# Fitting a nanobody to AlpA

The surface this nanobody covers is a largely hydrophobic stretch of helices and loops, together with part of the target's N-terminal segment. The target is the CP4-57 regulatory protein AlpA from Comamonas, possibly just one domain of it.

Target sequence: MHSSKVDPVLAQFDRLPDSAHIRLHTVTKLFGVSKPTIYRWVRDQKFPAPKHFSNRVSSWNVGELRIALGMPSSH

Starting nanobody: QVQLVESGGGLVQAGGSLRLSCAASGSTYRIYRMGWYRQAPGKQRELVAVIFRIGLTAYADSVEGRSTISSDNAKNTVYLQLSSLKPEDTAVYYCNANAYGGGGGGYGYKYWGQGTQVTVSS

Computed backbone of the complex, before any changes:
């Protein structure tokens, strides 16, 4: 019996508008990869670049992340 | 629902190569991430490699440089090429898929295959 489990990170992410931003920790959980991997992808221009706000806060646009995940547009 | 079927496992000598395949099938959903995990006896399951629908990949340090993950998105199939195999690579290899919007809209789902044994002899 295969269990289909709701992923809390994906459930929370799905409720955000495309204009929202999330931080690195959430990005790593969303993609299931390490922080160095995220940075490597950004360096290689294969992943959306973060936006930098005051006080060295870096975050990623949710709409761009949805494109990077290949999510259906109807969500 | 998604079903995952792994193939390509077997017995190989150290230094050899294998290609694992994982075919996804099922009802309406969108898989955005597929990957391979492995579990040796008495060990925790660990990530080996992952590929996203858009082509991003990541590898565990233990296999980086001697593994390649690739996909055929039209067939919902991923492949893991392992080379320079070591006895430490002996494990059951599991295919995993993450899908968005699995019939319920807004929910993420994870699916697992049954596993395929890879045994590397010295």
């Amino acid at each position: 019996m295969h269990s289909s489990k709701v992923d809390p990170v994906l459930a929370q992410f799905d409720r955000l508008p495309d204009s929202a931003h999330i931080r690195l920790h959430t990005v790593t959980k969303l993609f299931g990869v390490s922080k160095p991997t995220i940075y490597r992808w950004v360096r290689d221009q294969k992943f959306p670049a973060p936006k930098h706000f005051s006080n060295r806060v870096s975050s990623w646009n949710v709409g761009e992340l949805r494109i990077a995940l290949g999510m259906p547009s109807s969500h | 629902q998604v079903q995952l079927v792994e193939s390509g496992g077997g017995l190989v000598q150290a230094g050899g190569s294998l290609r694992l395949s994982c075919a996804a099938s099922g009802s309406t959903y969108r898989i955005y991430r597929m990957g391979w995990y492995r579990q040796a006896p008495g060990k925790q399951r660990e990530l080996v490699a992952v590929i996203f629908r858009i082509g991003l990949t990541a590898y565990a340090d233990s296999v980086e440089g001697r593994s390649t993950i690739s996909s055929d998105n039209a067939k919902n199939t991923v492949y893991l090429q392992l080379s320079s195999l070591k006895p430490e690579d002996t494990a059951v290899y599991y295919c995993n898929a993450n899908a968005y919007g699995g019939g319920g809209g807004g929910y993420g789902y994870k699916y697992w295959g049954q596993g395929t044994q890879v045994t590397v002899s010295s």

Numbering runs sequentially along each chain, not by an antibody scheme. All structures and binding changes here are computed predictions, not measurements. Each variant is built on the baseline, the best design so far, and compared with it.

## 1. Position 33

The first substitution is R to F at position 33 in CDR1, where the arginine hydrogen-bonds to the backbone of target F31. The prediction is a large impairment, with no reliable bound pose. Phenylalanine's side chain cannot donate that bond, which may explain the loss.

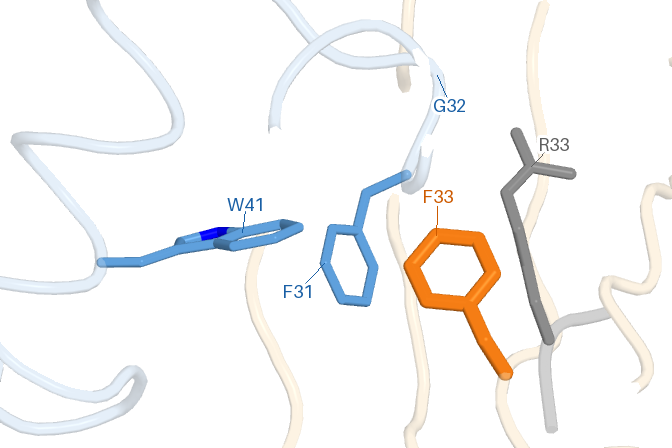
R to F at position 33 near target F31, G32 and W41, with the old side chain gray, the new one orange and target residues blue. In every panel, a dashed line is a polar contact in that particular model; the text follows the consensus of the predictions, so the two can differ.

## 2. Position 105

G to I at position 105 replaces a CDR3 glycine that has no consistent contact. Predicted binding comes out stronger, and this variant becomes the baseline.

I105 rests against target F13, L30, L69 and M71, and its backbone bonds to D14. The pose shifts: binder G106 takes over from G108 in bonding to target D7, and binder K110 loses its salt bridge to D7. Covering the hydrophobic patch apparently outweighs that loss.

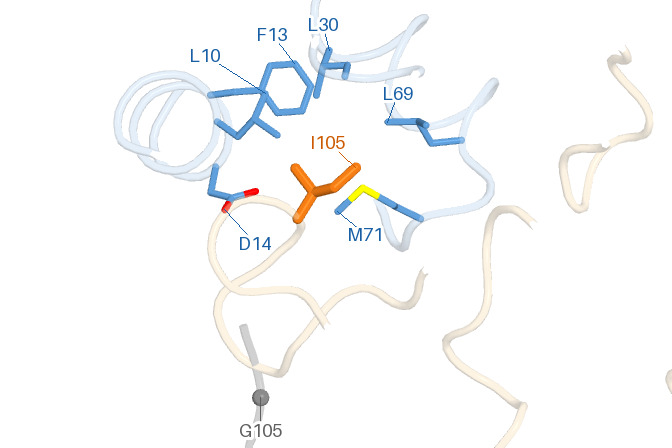
G to I at position 105, with the old binder overlaid on the new pose, near target L10, F13, D14, L30, L69 and M71.

## 3. Position 57

T to W at position 57 changes a CDR2 residue whose backbone bonds to target W41. This variant is expected to associate less readily than the baseline.

W57 keeps that bond and adds packing and a backbone bond with target R40, while binder F52 loses target L69. The ring may be too bulky, but the contacts give no clear explanation.

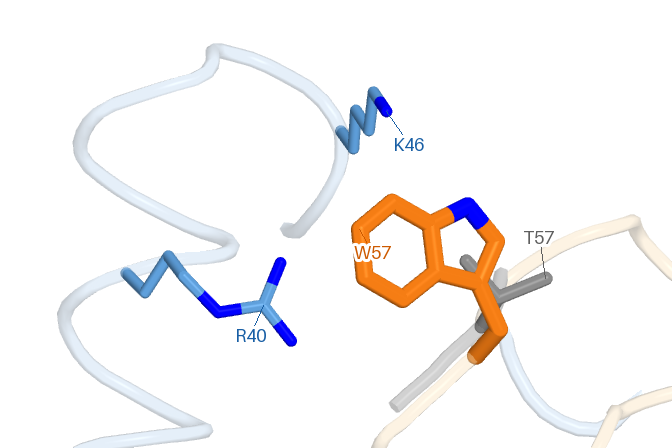
T to W at position 57, near target R40 and K46.

## 4. Positions 50, 105 and 109

This variant combines V to A at position 50, I to R at position 105 and Y to T at position 109. V50 and Y109 only graze target V33 and H2, respectively, while I105 sits on the hydrophobic patch. With these in the sequence, predicted affinity is far lower.

The pose shifts, and A50 and T109 make no consistent contact. R105 bonds to the backbone of target D14 but gives up the packing. A charge on that greasy patch is a plausible cause, though it is not tested alone.

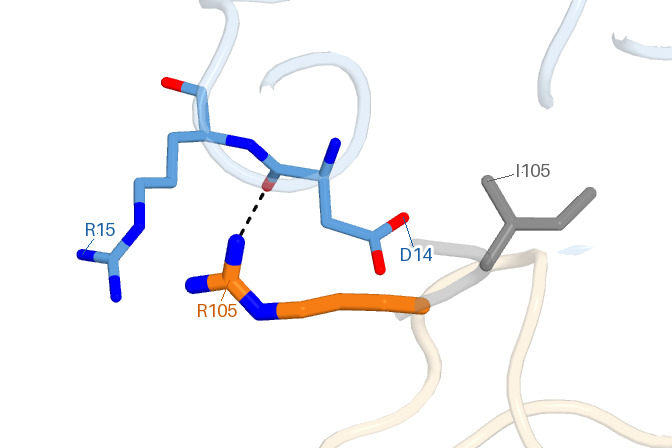
I to R at position 105, with the old binder overlaid on the new pose, near target D14 and R15.

## 5. Position 109

Y to F at position 109 removes the hydroxyl from a CDR3 residue that brushes target H2. The prediction is a probable wash, so the baseline stays. F109 lies against target S4, and the hydroxyl appears dispensable.

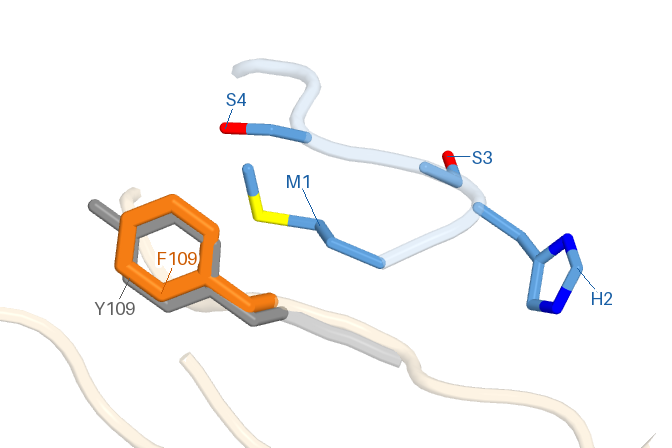
Y to F at position 109, near target M1, H2, S3 and S4.

## 6. Position 58

A to I at position 58 enlarges a CDR2 side chain that sits against target W41. Modelled binding comes out far weaker, and no dependable pose emerges. There is probably too little room for a branched side chain.

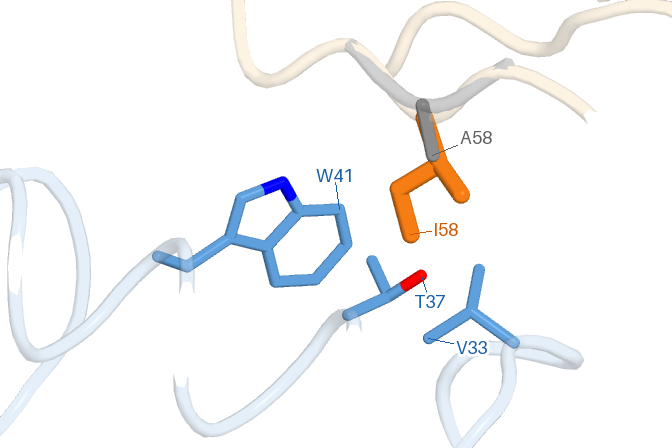
A to I at position 58, overlaid on the earlier design's pose, near target V33, T37 and W41.

## 7. Position 33

R to Y at position 33 replaces the arginine that bonds to the backbone of target F31. This variant is predicted to associate much less readily, and its placement is uncertain. Tyrosine can donate a hydrogen bond, but like phenylalanine it lacks arginine's charge and flexible reach, which may be what this site needs.

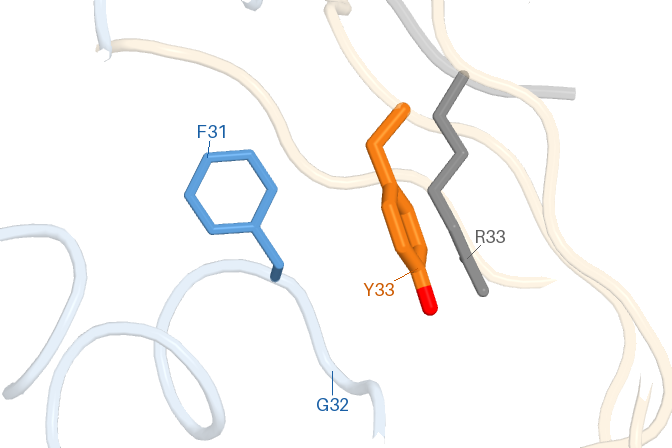
R to Y at position 33, near target F31 and G32.

## 8. Position 107

Y to F at position 107 alters a CDR3 ring resting on target V6. Expected affinity is essentially unchanged, and the tyrosine stays. F107 touches target V6 and A11, both nonpolar, so the hydroxyl probably contributes little.

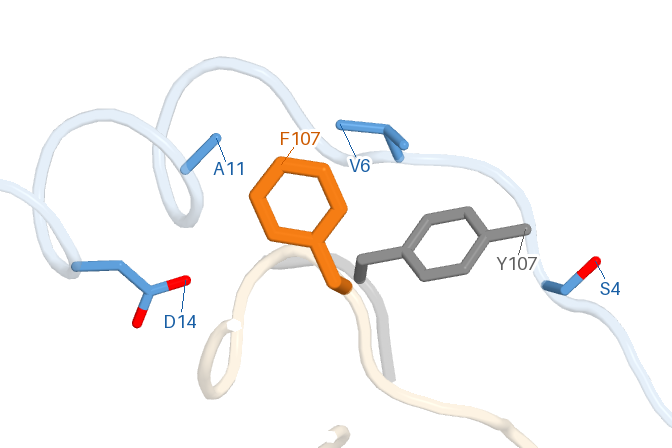
Y to F at position 107, near target S4, V6, A11 and D14.

## 9. Positions 33, 52 and 58

Here the substitutions are R to A at position 33, F to M at position 52 and A to M at position 58. R33 bonds to target F31, F52 contacts target F31, W41 and L69, and A58 meets target W41. The computed result is a severe impairment, without a trustworthy pose.

Changes at 33 and 58 have already proved costly alone in the predictions, so this says little about methionine at 52.

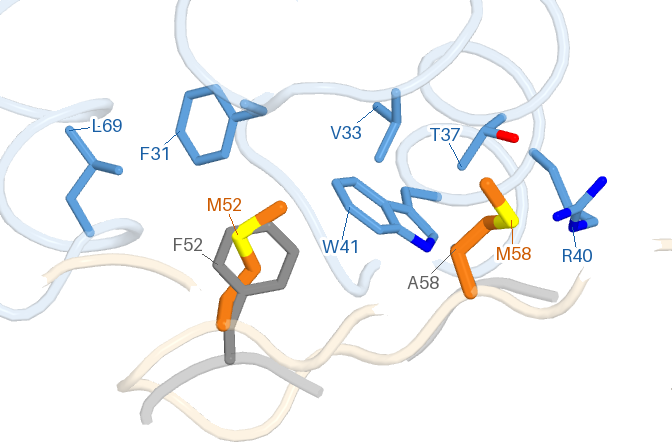
F to M at position 52 and A to M at position 58, near target F31, V33, T37, R40, W41 and L69.

## 10. Positions 57, 100 and 104

This variant carries T to I at position 57, Y to F at position 100 and G to L at position 104. T57 bonds through its backbone to target W41, Y100 lies on target M71 and P72, and G104 skims target D14 and M71. Predicted binding comes out stronger, and all three enter the baseline.

I57 keeps the backbone bond, F100 extends its contact to target L69 and G70, and L104 leans on target D14. Binder I105 gains target L10 and loses M71, while binder F52 loses target L69. Broader nonpolar packing may explain the gain, but no single substitution can take the credit.

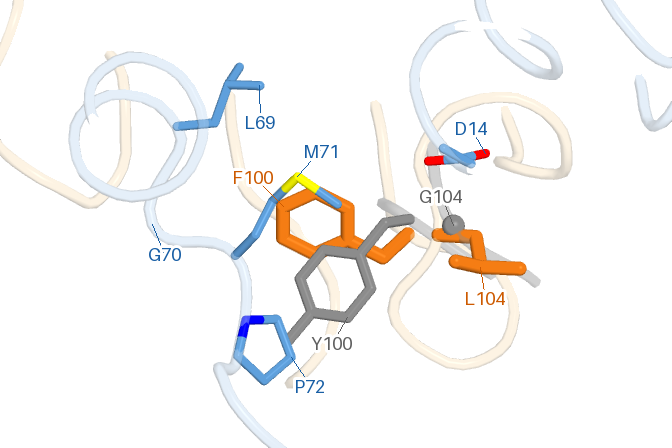
Y to F at position 100 and G to L at position 104, near target D14, L69, G70, M71 and P72.

## 11. Positions 100, 107 and 111

The substitutions are F to V at position 100, Y to F at position 107 and Y to V at position 111. F100 covers target L69 through P72, Y107 touches target V6, and Y111 touches target H2. This variant is modelled as associating less readily than the baseline.

V100 retains only target M71, F107 keeps V6 and adds a backbone bond to D14, and V111 makes only glancing contact. As the pose shifts, binder L104 and I105 lose their hold on target D14. Since F107 was neutral earlier, suspicion falls on the valines, especially the lost coverage at 100.

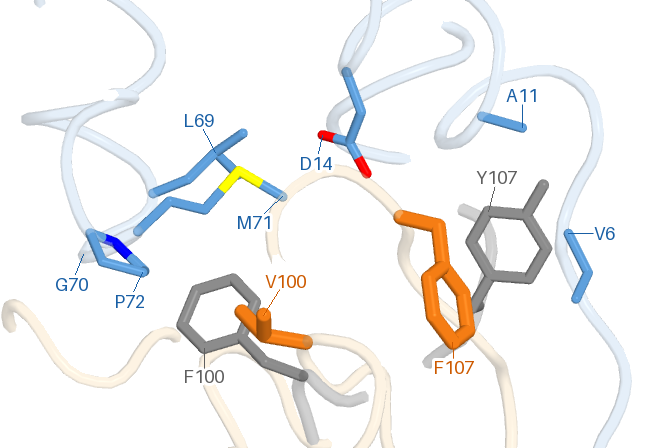
F to V at position 100 and Y to F at position 107, near target V6, A11, D14 and L69 through P72.

## 12. Positions 57, 105 and 107

Next come I to T at position 57, I to L at position 105 and Y to G at position 107. I57 bonds to target W41, I105 contacts target L10, L30, L69 and D14, and Y107 rests on target V6. With these substitutions, expected affinity is lower.

T57 keeps its bond, but the pose shifts and L105 has no stable contact. G107 trades packing for a backbone bond to target D14. Isoleucine's shape may matter at 105, although the extra glycine could also loosen the loop.

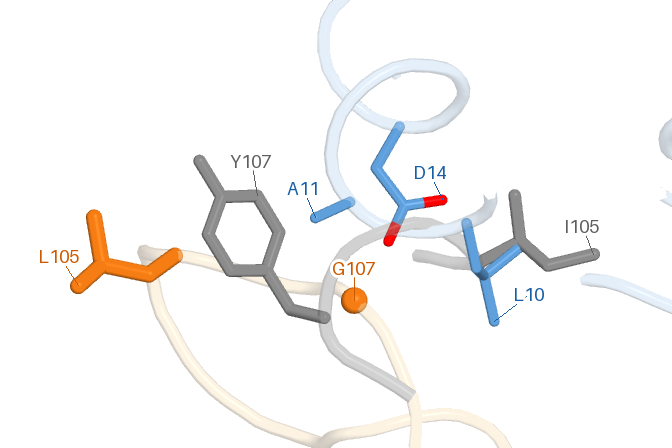
I to L at position 105 and Y to G at position 107, with the old binder overlaid on the new pose, near target L10, A11 and D14.

## 13. Position 102

G to R at position 102 adds a charge at a CDR3 site with no regular target contact. The prediction is little change, and the glycine stays. R102 finds no partner either, which likely explains the indifference.

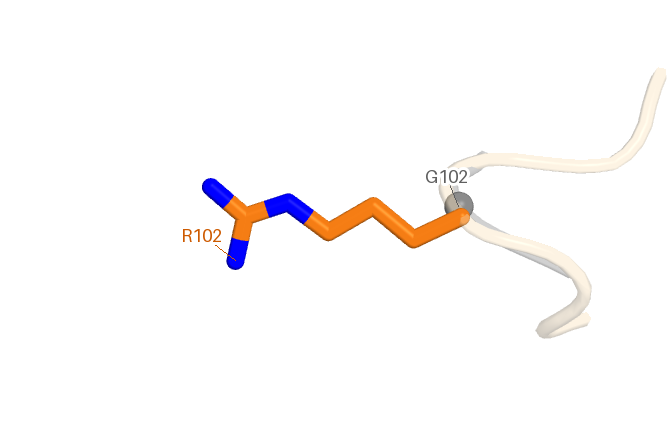
G to R at position 102, with no target residue close enough to draw.

## 14. Position 103

G to D at position 103 replaces a glycine that just brushes target M71 and P72. Computed binding comes out about equal to the baseline, which is retained. D103 settles against target P72, but proline offers its charge no partner, so the contact probably adds little.

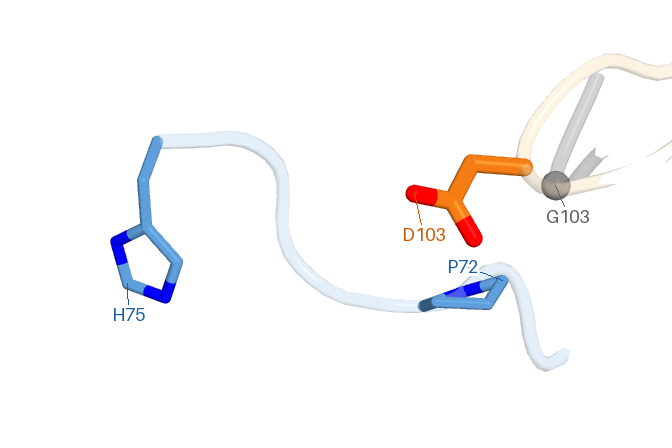
G to D at position 103, near target P72 and H75.

## 15. Positions 103, 107 and 111

This variant has G to S at position 103, Y to K at position 107 and Y to T at position 111. G103 grazes target M71 and P72, while the tyrosines rest on target V6 and H2, respectively. It is predicted to associate about as readily as the baseline and is not carried forward.

S103 meets target P72 and S74, and binder I105 regains target M71, but K107 and T111 make only light contact. Neither tyrosine seems essential, though gains could be masking losses.

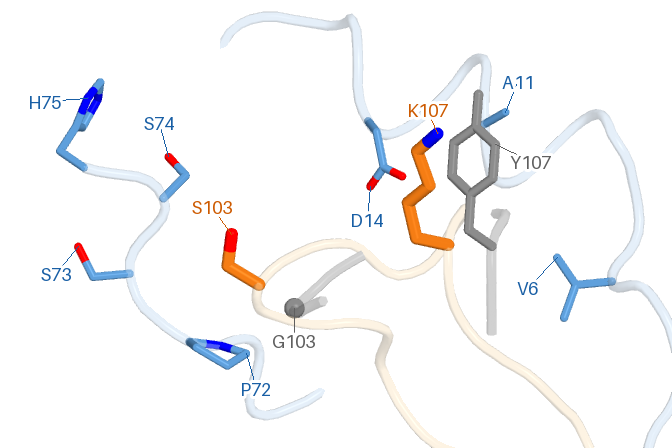
G to S at position 103 and Y to K at position 107, near target V6, A11, D14 and P72 through H75.

## 16. Position 54

I to T at position 54 changes a CDR2 residue lying against target A68. With threonine in place, predicted affinity is higher, making this the new baseline.

T54 keeps the packing and adds a hydrogen bond to the backbone of A68. That residue lies near a helix end, where carbonyls often lack partners, so a small hydroxyl-bearing side chain plausibly suits it.

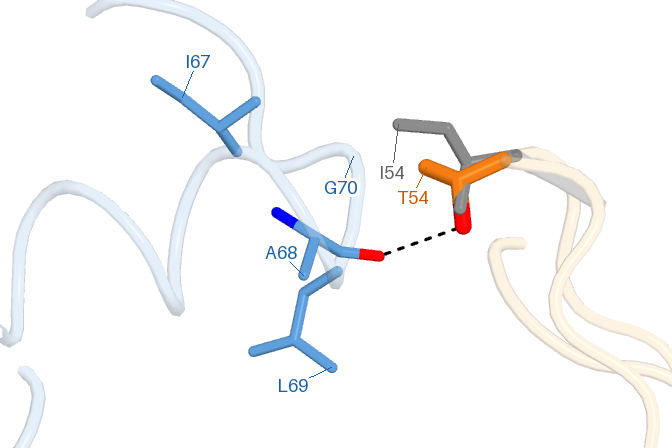
I to T at position 54, near target I67, A68, L69 and G70.

## 17. Position 30

R to G at position 30 removes a CDR1 side chain with no lasting target contact. The modelled effect is a probable wash, and the arginine stays. G30 makes no contact either, suggesting that this site lies outside the interface.

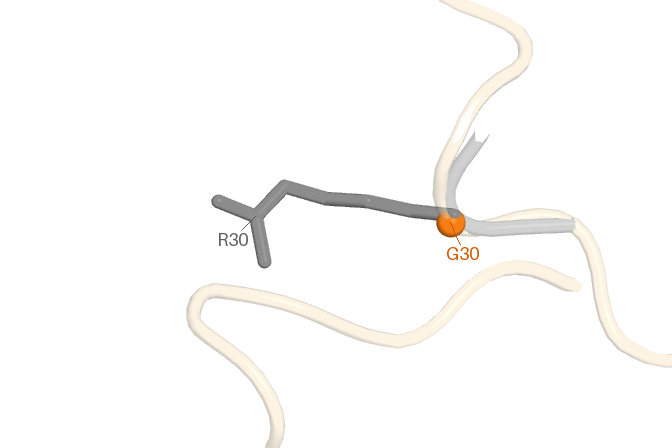
R to G at position 30, with no target residue close enough to draw.

## 18. Position 101

G to V at position 101 replaces a CDR3 glycine that does not engage the target. Predicted binding comes out about level with the baseline, which stands. V101 also has no consistent contact, so its nonpolar surface likely goes unused.

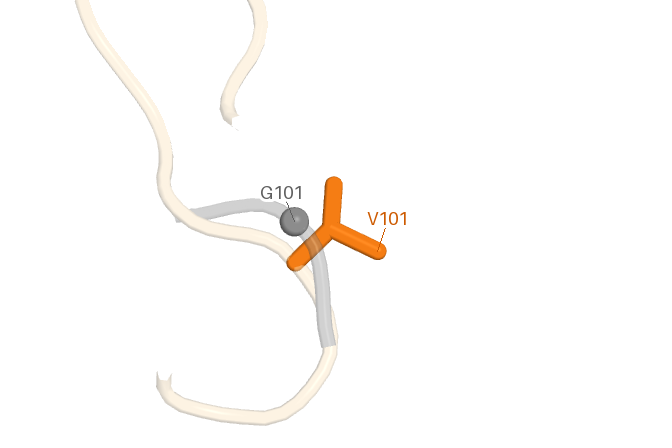
G to V at position 101, with no target residue close enough to draw.

## What AlpA asks of a binder

The best design is variant 16, carrying T54, I57, F100, L104 and I105. Its modelled interface is confident, and it is predicted to bind far better than the starting nanobody.

Final sequence: QVQLVESGGGLVQAGGSLRLSCAASGSTYRIYRMGWYRQAPGKQRELVAVIFRTGLIAYADSVEGRSTISSDNAKNTVYLQLSSLKPEDTAVYYCNANAFGGGLIGYGYKYWGQGTQVTVSS

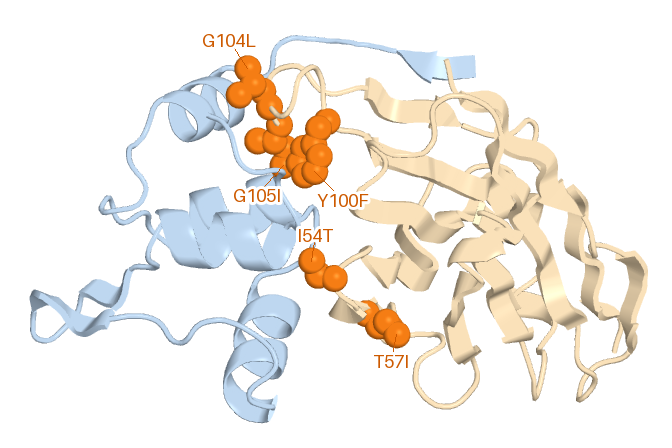
The final complex, with the target pale blue, the binder pale orange and side chains that differ from the start as orange spheres.

Around target F31 and W41, the predictions favor keeping binder R33 for its backbone-directed hydrogen bond and a small alanine at 58. Binder F52 and L56 supply nonpolar packing there, though neither is tested alone. At 54, threonine is favored for both touching and bonding to target A68.

In CDR3, the predictions favor isoleucine at 105 against target L10, L30 and L69. They also support F100 over target G70 through P72, alongside L104 and I57, with evidence only for the combination. Binder positions 30, 101, 102, 103, 107, 109 and 111 look more forgiving.

The predictions argue against aromatic replacements at 33, extra bulk at 58 and tryptophan at 57. Less certainly, they also disfavor shrinking the ring at 100 or swapping isoleucine at 105 for arginine or leucine.